A nanobody against the helical face of FliJ

The surface covered by this nanobody lay along helices of the flagellar protein FliJ from Thermosipho, where tyrosines and aliphatic side chains sat among asparagines and charged residues. Every structure and binding outcome described here came from computation rather than experiment.

Target sequence: MKFRLQKLLDIAIKEEELRKQELFKVRKEKENLLNEIEKNRKYLDNLENEFIGKKIQGNYLHMLLEIKQNGELYLENLYKKLEHVENLEQKILKEYLEKRKERMSFEKLKERAIQKFRIEQQRKENKNMDEIAERKFFFGGER

Starting nanobody: DVQLVESGGGLVQPGGSLRLSCAASESISPFEPSAWYRQGPGEQRELVAVIQSGMFPFYADSVKGRFTISRDNAKNMVYLLMSNLRPEDTAVYYCNRIGQPPWGQGTQVTVSS

Predicted structure:
């Protein structure tokens, strides 16, 4: 049995897989950004220990404040990148789900075509067996 | 965490030069500084130099004009080029990311005639 929409199903499978691969890549970038954010938050937390309960003077304090400010700006930049990546993730996820729906629709059509084919083959087999039994009754009856 | 291993120390005569190296076990975030400290006999550890992306390096007054800090982020390496060394530069030299444990074992620099 040959499914007449098989080429369209094959295309839908490939397109779903491509979107799935794109989604995986974006999610890996998101994971990498989250890890970088946590590392930098931990660095800044440890840096705060240089200030706690201490009298710090002169250019050392100035240097520490500049490092803290630069770290905070870098962290802010990472959060902005995360927002962008999360937006991209949502877009790609939507596209993937649309392609998945298309693939599933073609697969349901194929299932129905296979079912129809099986029903017709069973009807032909039943009709053939009825004709054999009928011939046996009229021409060779033992009966 | 990031492990830092210092090397390049040794015995040198006054006026000589040495280049210290610091190898990091993994890449360091671009905003994070790299720093060299030193600790002389019976003294507290003191800051010597700091390098941070996008800013001029910082040097302690005692080493300005004689020491140069540099960093190669692709190789995870930090360097301290020490020129015109003096006996008072004798110390164990450490690299760190400022306030970040753990401290390495350091590398000994001895300036003596």
């Amino acid at each position: 049995m040959k499914f007449r929409l098989q080429k369209l199903l094959d295309i839908a499978i490939k397109e779903e897989e491509l979107r799935k691969q794109e989604l995986f890549k974006v999610r890996k970038e998101k994971e990498n950004l989250l890890n970088e954010i946590e590392k930098n938050r931990k660095y800044l937390d440890n840096l705060e220990n240089e200030f706690i309960g201490k009298k710090i003077q002169g250019n050392y304090l100035h240097m520490l404040l500049e490092i803290k400010q630069n770290g905070e700006l870098y962290l802010e930049n990472l959060y902005k990148k995360l927002e962008h990546v999360e937006n991209l993730e949502q877009k790609i996820l939507k596209e993937y789900l649309e392609k998945r729906k298309e693939r599933m629709s073609f697969e349901k059509l194929k299932e129905r075509a296979i079912q129809k084919f099986r029903i017709e083959q069973q009807r032909k087999e039943n009709k053939n067996m009825d004709e054999i039994a009928e011939r046996k009754f009229f021409f060779g009856g033992e009966r | 965490d990031v492990q830092l291993v210092e090397s390049g120390g040794g015995l040198v005569q006054p006026g000589g030069s040495l280049r210290l190296s610091c190898a990091a076990s993994e890449s360091i975030s671009p905003f994070e500084p790299s720093a060299w400290y030193r600790q002389g006999p019976g003294e507290q550890r003191e800051l010597v130099a700091v390098i941070q992306s996008g800013m001029f390096p910082f040097y302690a007054d005692s080493v300005k004009g004689r020491f140069t800090i540099s960093r190669d982020n692709a190789k995870n390496m930090v360097y301290l080029l020490m020129s015109n060394l003096r006996p008072e530069d004798t110390a164990v030299y450490y690299c760190n990311r400022i306030g970040q444990p753990p401290w390495g074992q350091g590398t000994q620099v001895t300036v003596s005639s």

Numbering is sequential along each chain, without an antibody scheme. All swaps were made in the binder, and each candidate was compared with the parent sequence, the best design up to that point.

The first candidate combined F31W in CDR1 with I98P in CDR3. F31 had rested against target N40, Y43, N70, G71 and Y74, while I98 had grazed a largely hydrophobic patch around target L64. Assessed against the target, the pair gave a predicted loss in affinity. No reliable pose emerged to explain it.

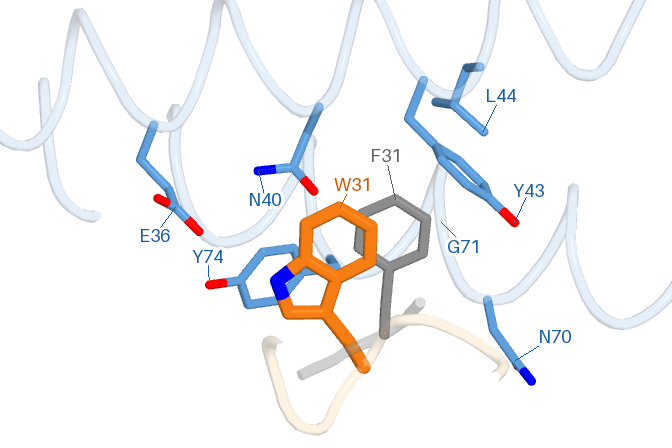
F31W overlaid on the parent pose near target N40, Y43 and Y74, with the old side chain gray, the new one orange and target residues blue. Each close-up shows one of several predicted models, with close polar atoms joined by dashes; some don't hold up in repeat predictions, and the text doesn't count them.

The second candidate paired F31Y, at the same CDR1 site, with F58I in CDR2, where the ring had lain against target N59 and M63. It was predicted to bind less well. Its placement was uncertain, and neither swap could be singled out.

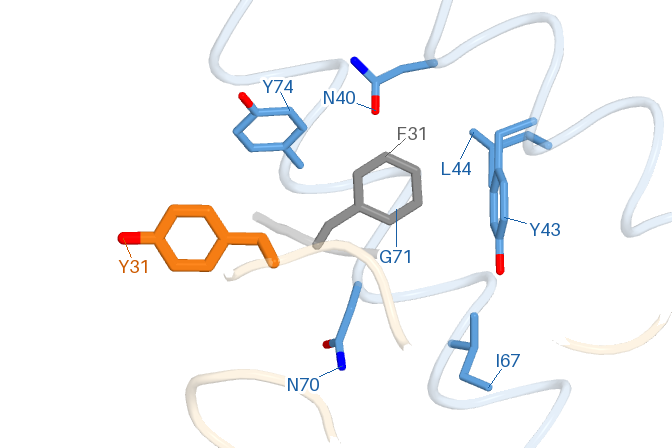
F31Y overlaid on the parent pose near target N40, Y43 and Y74.

R97S and Q100M altered CDR3. The backbone of R97 had hydrogen-bonded to target Y43, and Q100 to target N46 and the Y43 backbone. The computed change in binding was a decrease. No dependable structure resulted, though methionine's inability to replace the amide's hydrogen bonds may have contributed.

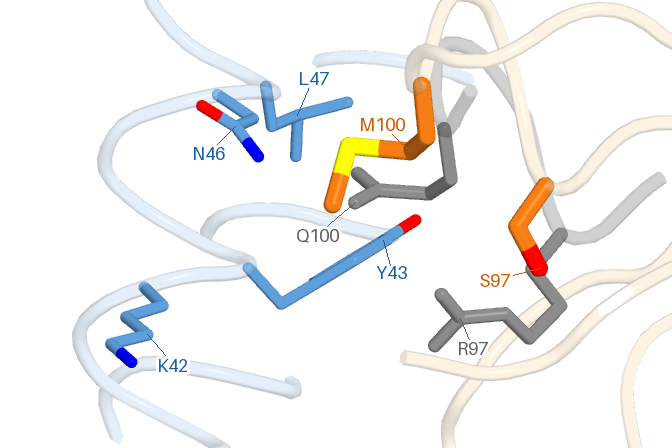
R97S and Q100M beside target K42, Y43, N46 and L47.

F58P, I98L and Q100E changed residues lying by target M63, L64 and N46, respectively. Carrying them, the binder formed a far weaker modelled interaction than the parent sequence. The pose was unresolved, but proline can distort a strand, and glutamate lacks glutamine's side-chain hydrogen-bond donor.

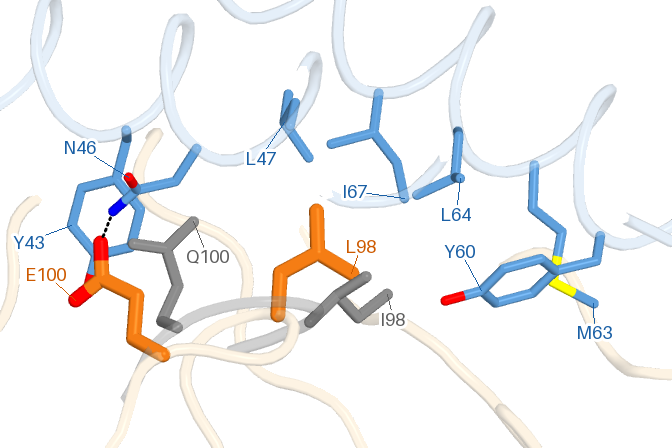
I98L and Q100E near target Y43, N46, L47 and L64.

F31Y, at the site facing target N40 and Y74, was next combined with M55F in CDR2, where methionine had touched target E66. By the model's reckoning this was a stronger binder, and it became the parent sequence. Y31 kept the ring contacts and added a hydrogen bond to target N40, while F55 reached both target M63 and E66. Binder Q52 and I98 also settled against target I67 and L64. The added hydroxyl and broader packing plausibly helped, although F31Y had also appeared in a losing pair.

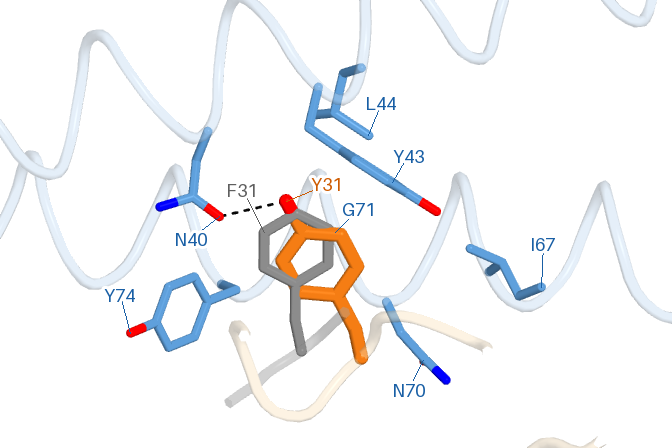
F31Y among target N40, Y43, N70, G71 and Y74.

Y31G and Q100G removed the side chains bonded to target N40 and N46. The calculation returned essentially no change in affinity, and the parent sequence stayed. The glycines made little contact, and the binder shifted, losing the salt bridge from its E26 to target K39. New contacts may have compensated, including binder P33 against target Y43 and a hydrogen bond from Q52 to the backbone of target I67.

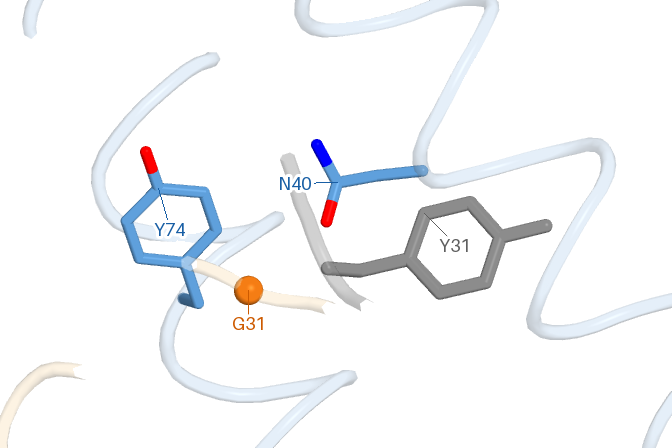
Y31G near target N40 and Y74, with the parent overlaid on the new pose.

Another candidate joined Y31G to Q52R in CDR2 and G99F in CDR3. Y31 had bonded to target N40, Q52 had leaned on target I67, and G99 had skimmed target N46 and E50. This version was expected to bind much worse. Without a trustworthy pose, the cause remained open.

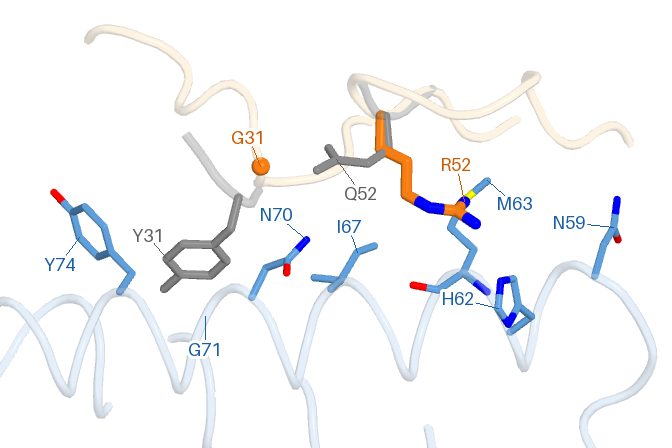
Y31G and Q52R overlaid on the parent pose near target M63, I67 and Y74.

S29N and E32D in CDR1 were tried with Q52R. S29 had bonded to target N40 and touched Y74, while binder E32 and Q52 had met target Y43 and I67. Predicted binding decreased. R52 formed a salt bridge with target E66, but N29 and D32 made little contact, and Y31 lost its hold on target N40. The loosening of CDR1 probably outweighed the new charge pair.

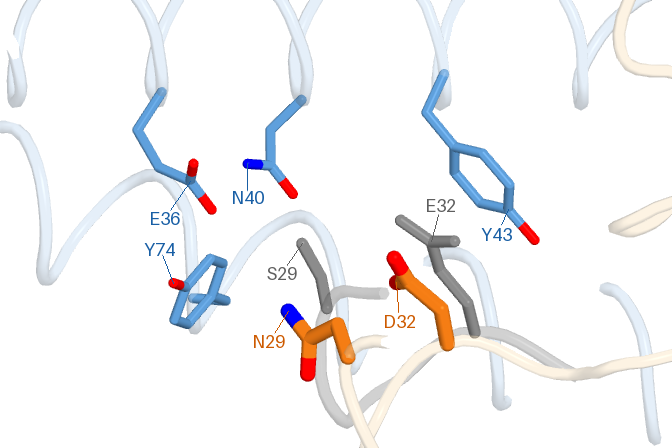
S29N and E32D beside target E36, N40, Y43 and Y74.

Q52R, F58I and G99F replaced a contact with target I67 and glancing ones around target M63 and E50. With these swaps, the modelled interaction roughly matched that of the parent sequence, which was retained. In a different pose, R52 bonded to target N40, I58 covered target M63, E66 and I67, and F99 lay on target L47, E50 and L64. One arrangement had apparently been traded for another of similar worth.

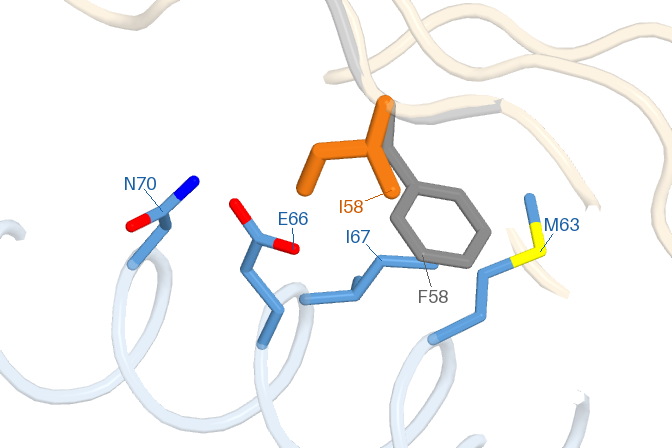
F58I near target M63, E66 and I67, with the parent overlaid on the new pose.

S29G, G99W and Q100E changed the binder's hydrogen-bond partners for target N40 and N46, along with the glycine near target E50. The model judged this a far weaker binder and could not place it reliably. Lost hydrogen bonds or crowding by tryptophan were possible causes.

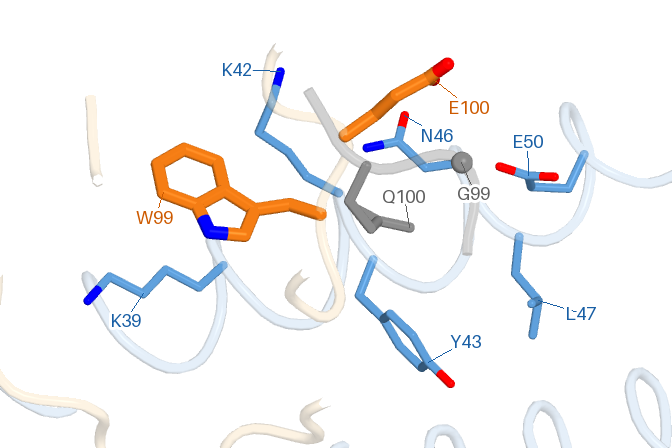
G99W and Q100E near target K42, Y43, N46 and E50.

F55Y added a hydroxyl to the ring on target M63 and E66, and P101K replaced a CDR3 proline resting on target N46. The result was a large loss in computed affinity. There was no credible pose, so contacts offered no explanation.

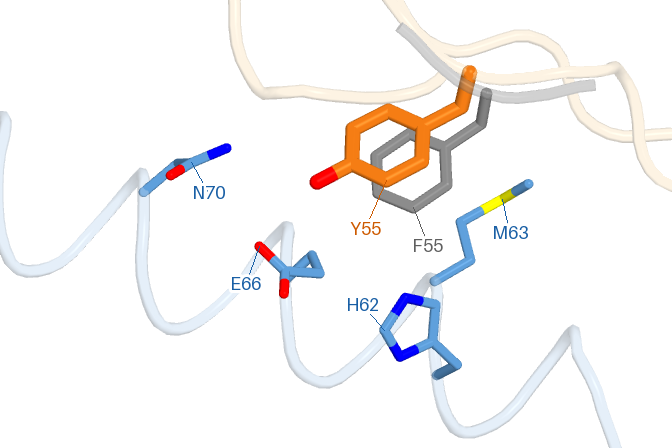
F55Y overlaid on the parent pose near target H62, M63 and E66.

E32D, P33I and F58Y altered two CDR1 residues touching target Y43 and I67, and the ring brushing target N59, Y60 and M63. This candidate was predicted to bind far worse. Its geometry was uncertain, though losing proline may have relaxed the loop.

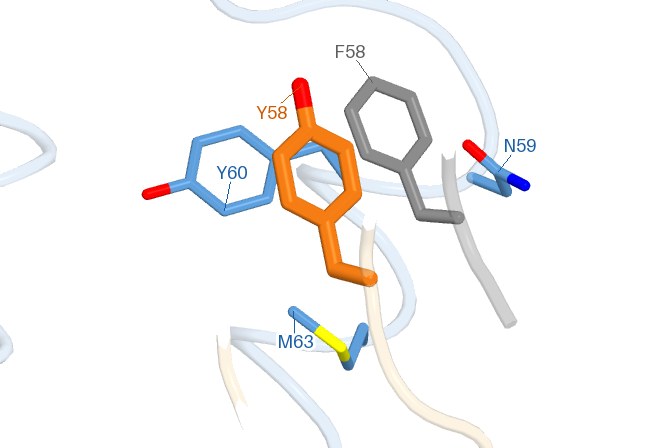
F58Y beside target N59, Y60 and M63.

Y31G and Q100G again removed the side chains bonded to target N40 and N46, now with F58P near target M63. Computed binding fell. The pose shifted and P58 met target M63 and I67, but binder S29 and P30 left target Y74. Since the two glycines alone had been about neutral, proline was the likely liability in this background.

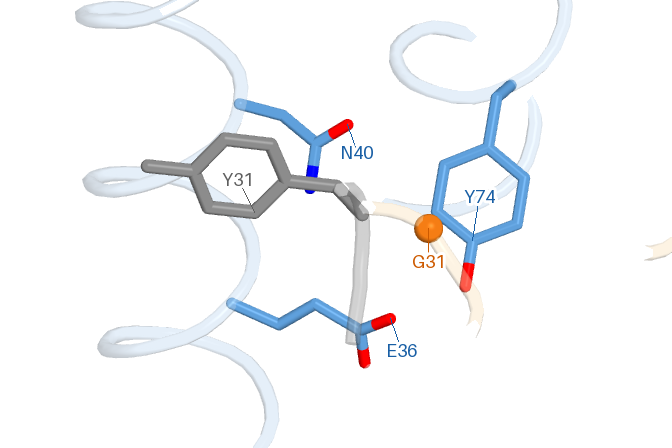
Y31G near target E36, N40 and Y74, with the parent overlaid on the new pose.

F58V and Q100A shortened one side chain grazing target M63 and another bonded to target Y43 and N46. Bearing both, the binder made a weaker predicted interaction than the parent sequence. V58 reached target M63 and E66 in a shifted pose, but A100 had no lasting contact, and the polar links from binder E26 and S29 to target K39 and N40 disappeared. The added packing seemingly failed to repay those losses.

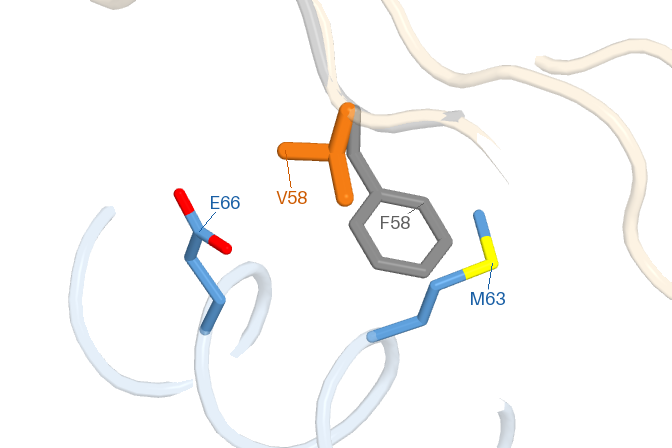
F58V near target M63 and E66, with the parent overlaid on the new pose.

Q52R, F55V and G99F changed the glutamine on target I67, the ring on target M63 and E66, and the glycine near target N46 and E50. In the model's estimate this candidate bound more strongly, and it became the parent sequence. R52 kept the contact with target I67 and formed a salt bridge with E66, V55 made no steady contact, and F99 spread across target L47, E50, Y60 and L64. Charge pairing and hydrophobic burial probably helped, but context mattered, since Q52R and G99F had brought no gain alongside Y31G or F58I.

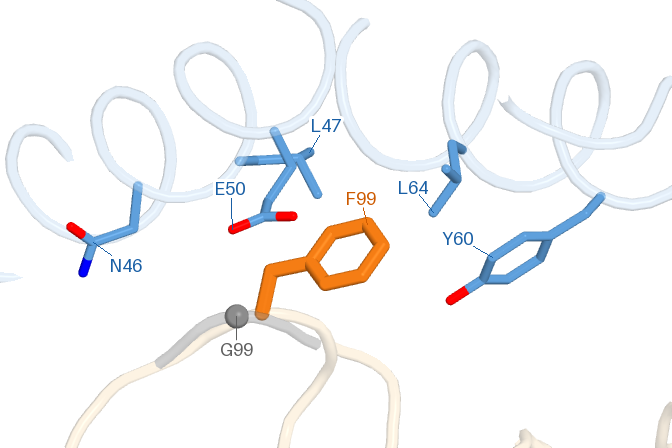
G99F among target N46, L47, E50, Y60 and L64.

V50Y, F56S and F58I all fell in CDR2, where V50 and F58 had rested on target M63 and F56 had lacked a steady partner. Together they gave a predicted gain in affinity and were carried forward. Y50 lay against target I67 and hydrogen-bonded to N70, I58 met target E66 and I67, and S56 stayed unengaged. The pose shifted, bringing Y31 onto target L33 and E36 while binder E26 and S29 lost their earlier contacts. Tyrosine may have suited the boundary between nonpolar and polar surface, though no swap was tested alone.

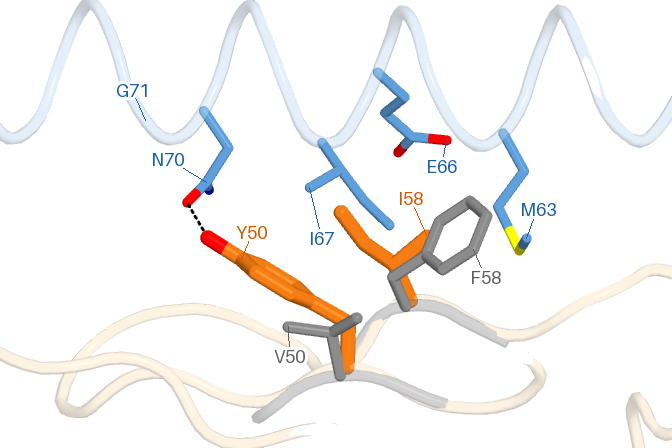
V50Y and F58I near target M63, E66, I67 and N70, with the parent overlaid on the new pose.

That candidate was the best overall, differing from the start by F31Y, V50Y, Q52R, M55V, F56S, F58I and G99F. Its predicted binding was far better than the starting nanobody's, with moderate confidence in the modelled interface.

Final nanobody: DVQLVESGGGLVQPGGSLRLSCAASESISPYEPSAWYRQGPGEQRELVAYIRSGVSPIYADSVKGRFTISRDNAKNMVYLLMSNLRPEDTAVYYCNRIFQPPWGQGTQVTVSS

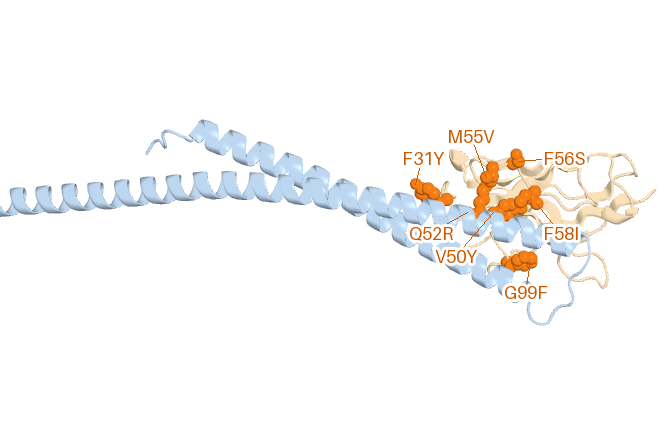
The final complex, with the target pale blue, the binder pale orange and side chains differing from the start as orange spheres.

The predictions favored nonpolar packing edged by hydrogen bonds to the target's asparagines. In CDR1, this meant tyrosine at 31 against target L33, Y74 and L78, glutamate at 32 paired with target K39, and proline at 33 on target Y43. In CDR2, it meant tyrosine at 50 and isoleucine at 58 over target I67, with a long donor, arginine, at 52 reaching target N40 and N70. In CDR3, it meant hydrophobic side chains at 98 and 99 on target L47, and an amide at 100 for target N46.

The predictions disfavored candidates carrying proline at binder position 58, aspartate at 32, glutamate at 100, or replacements for S29 or I98, and none that removed the side chain at 31 or 100 improved. Because swaps always came in groups and the pose could move, these preferences applied more securely to combinations than to single residues.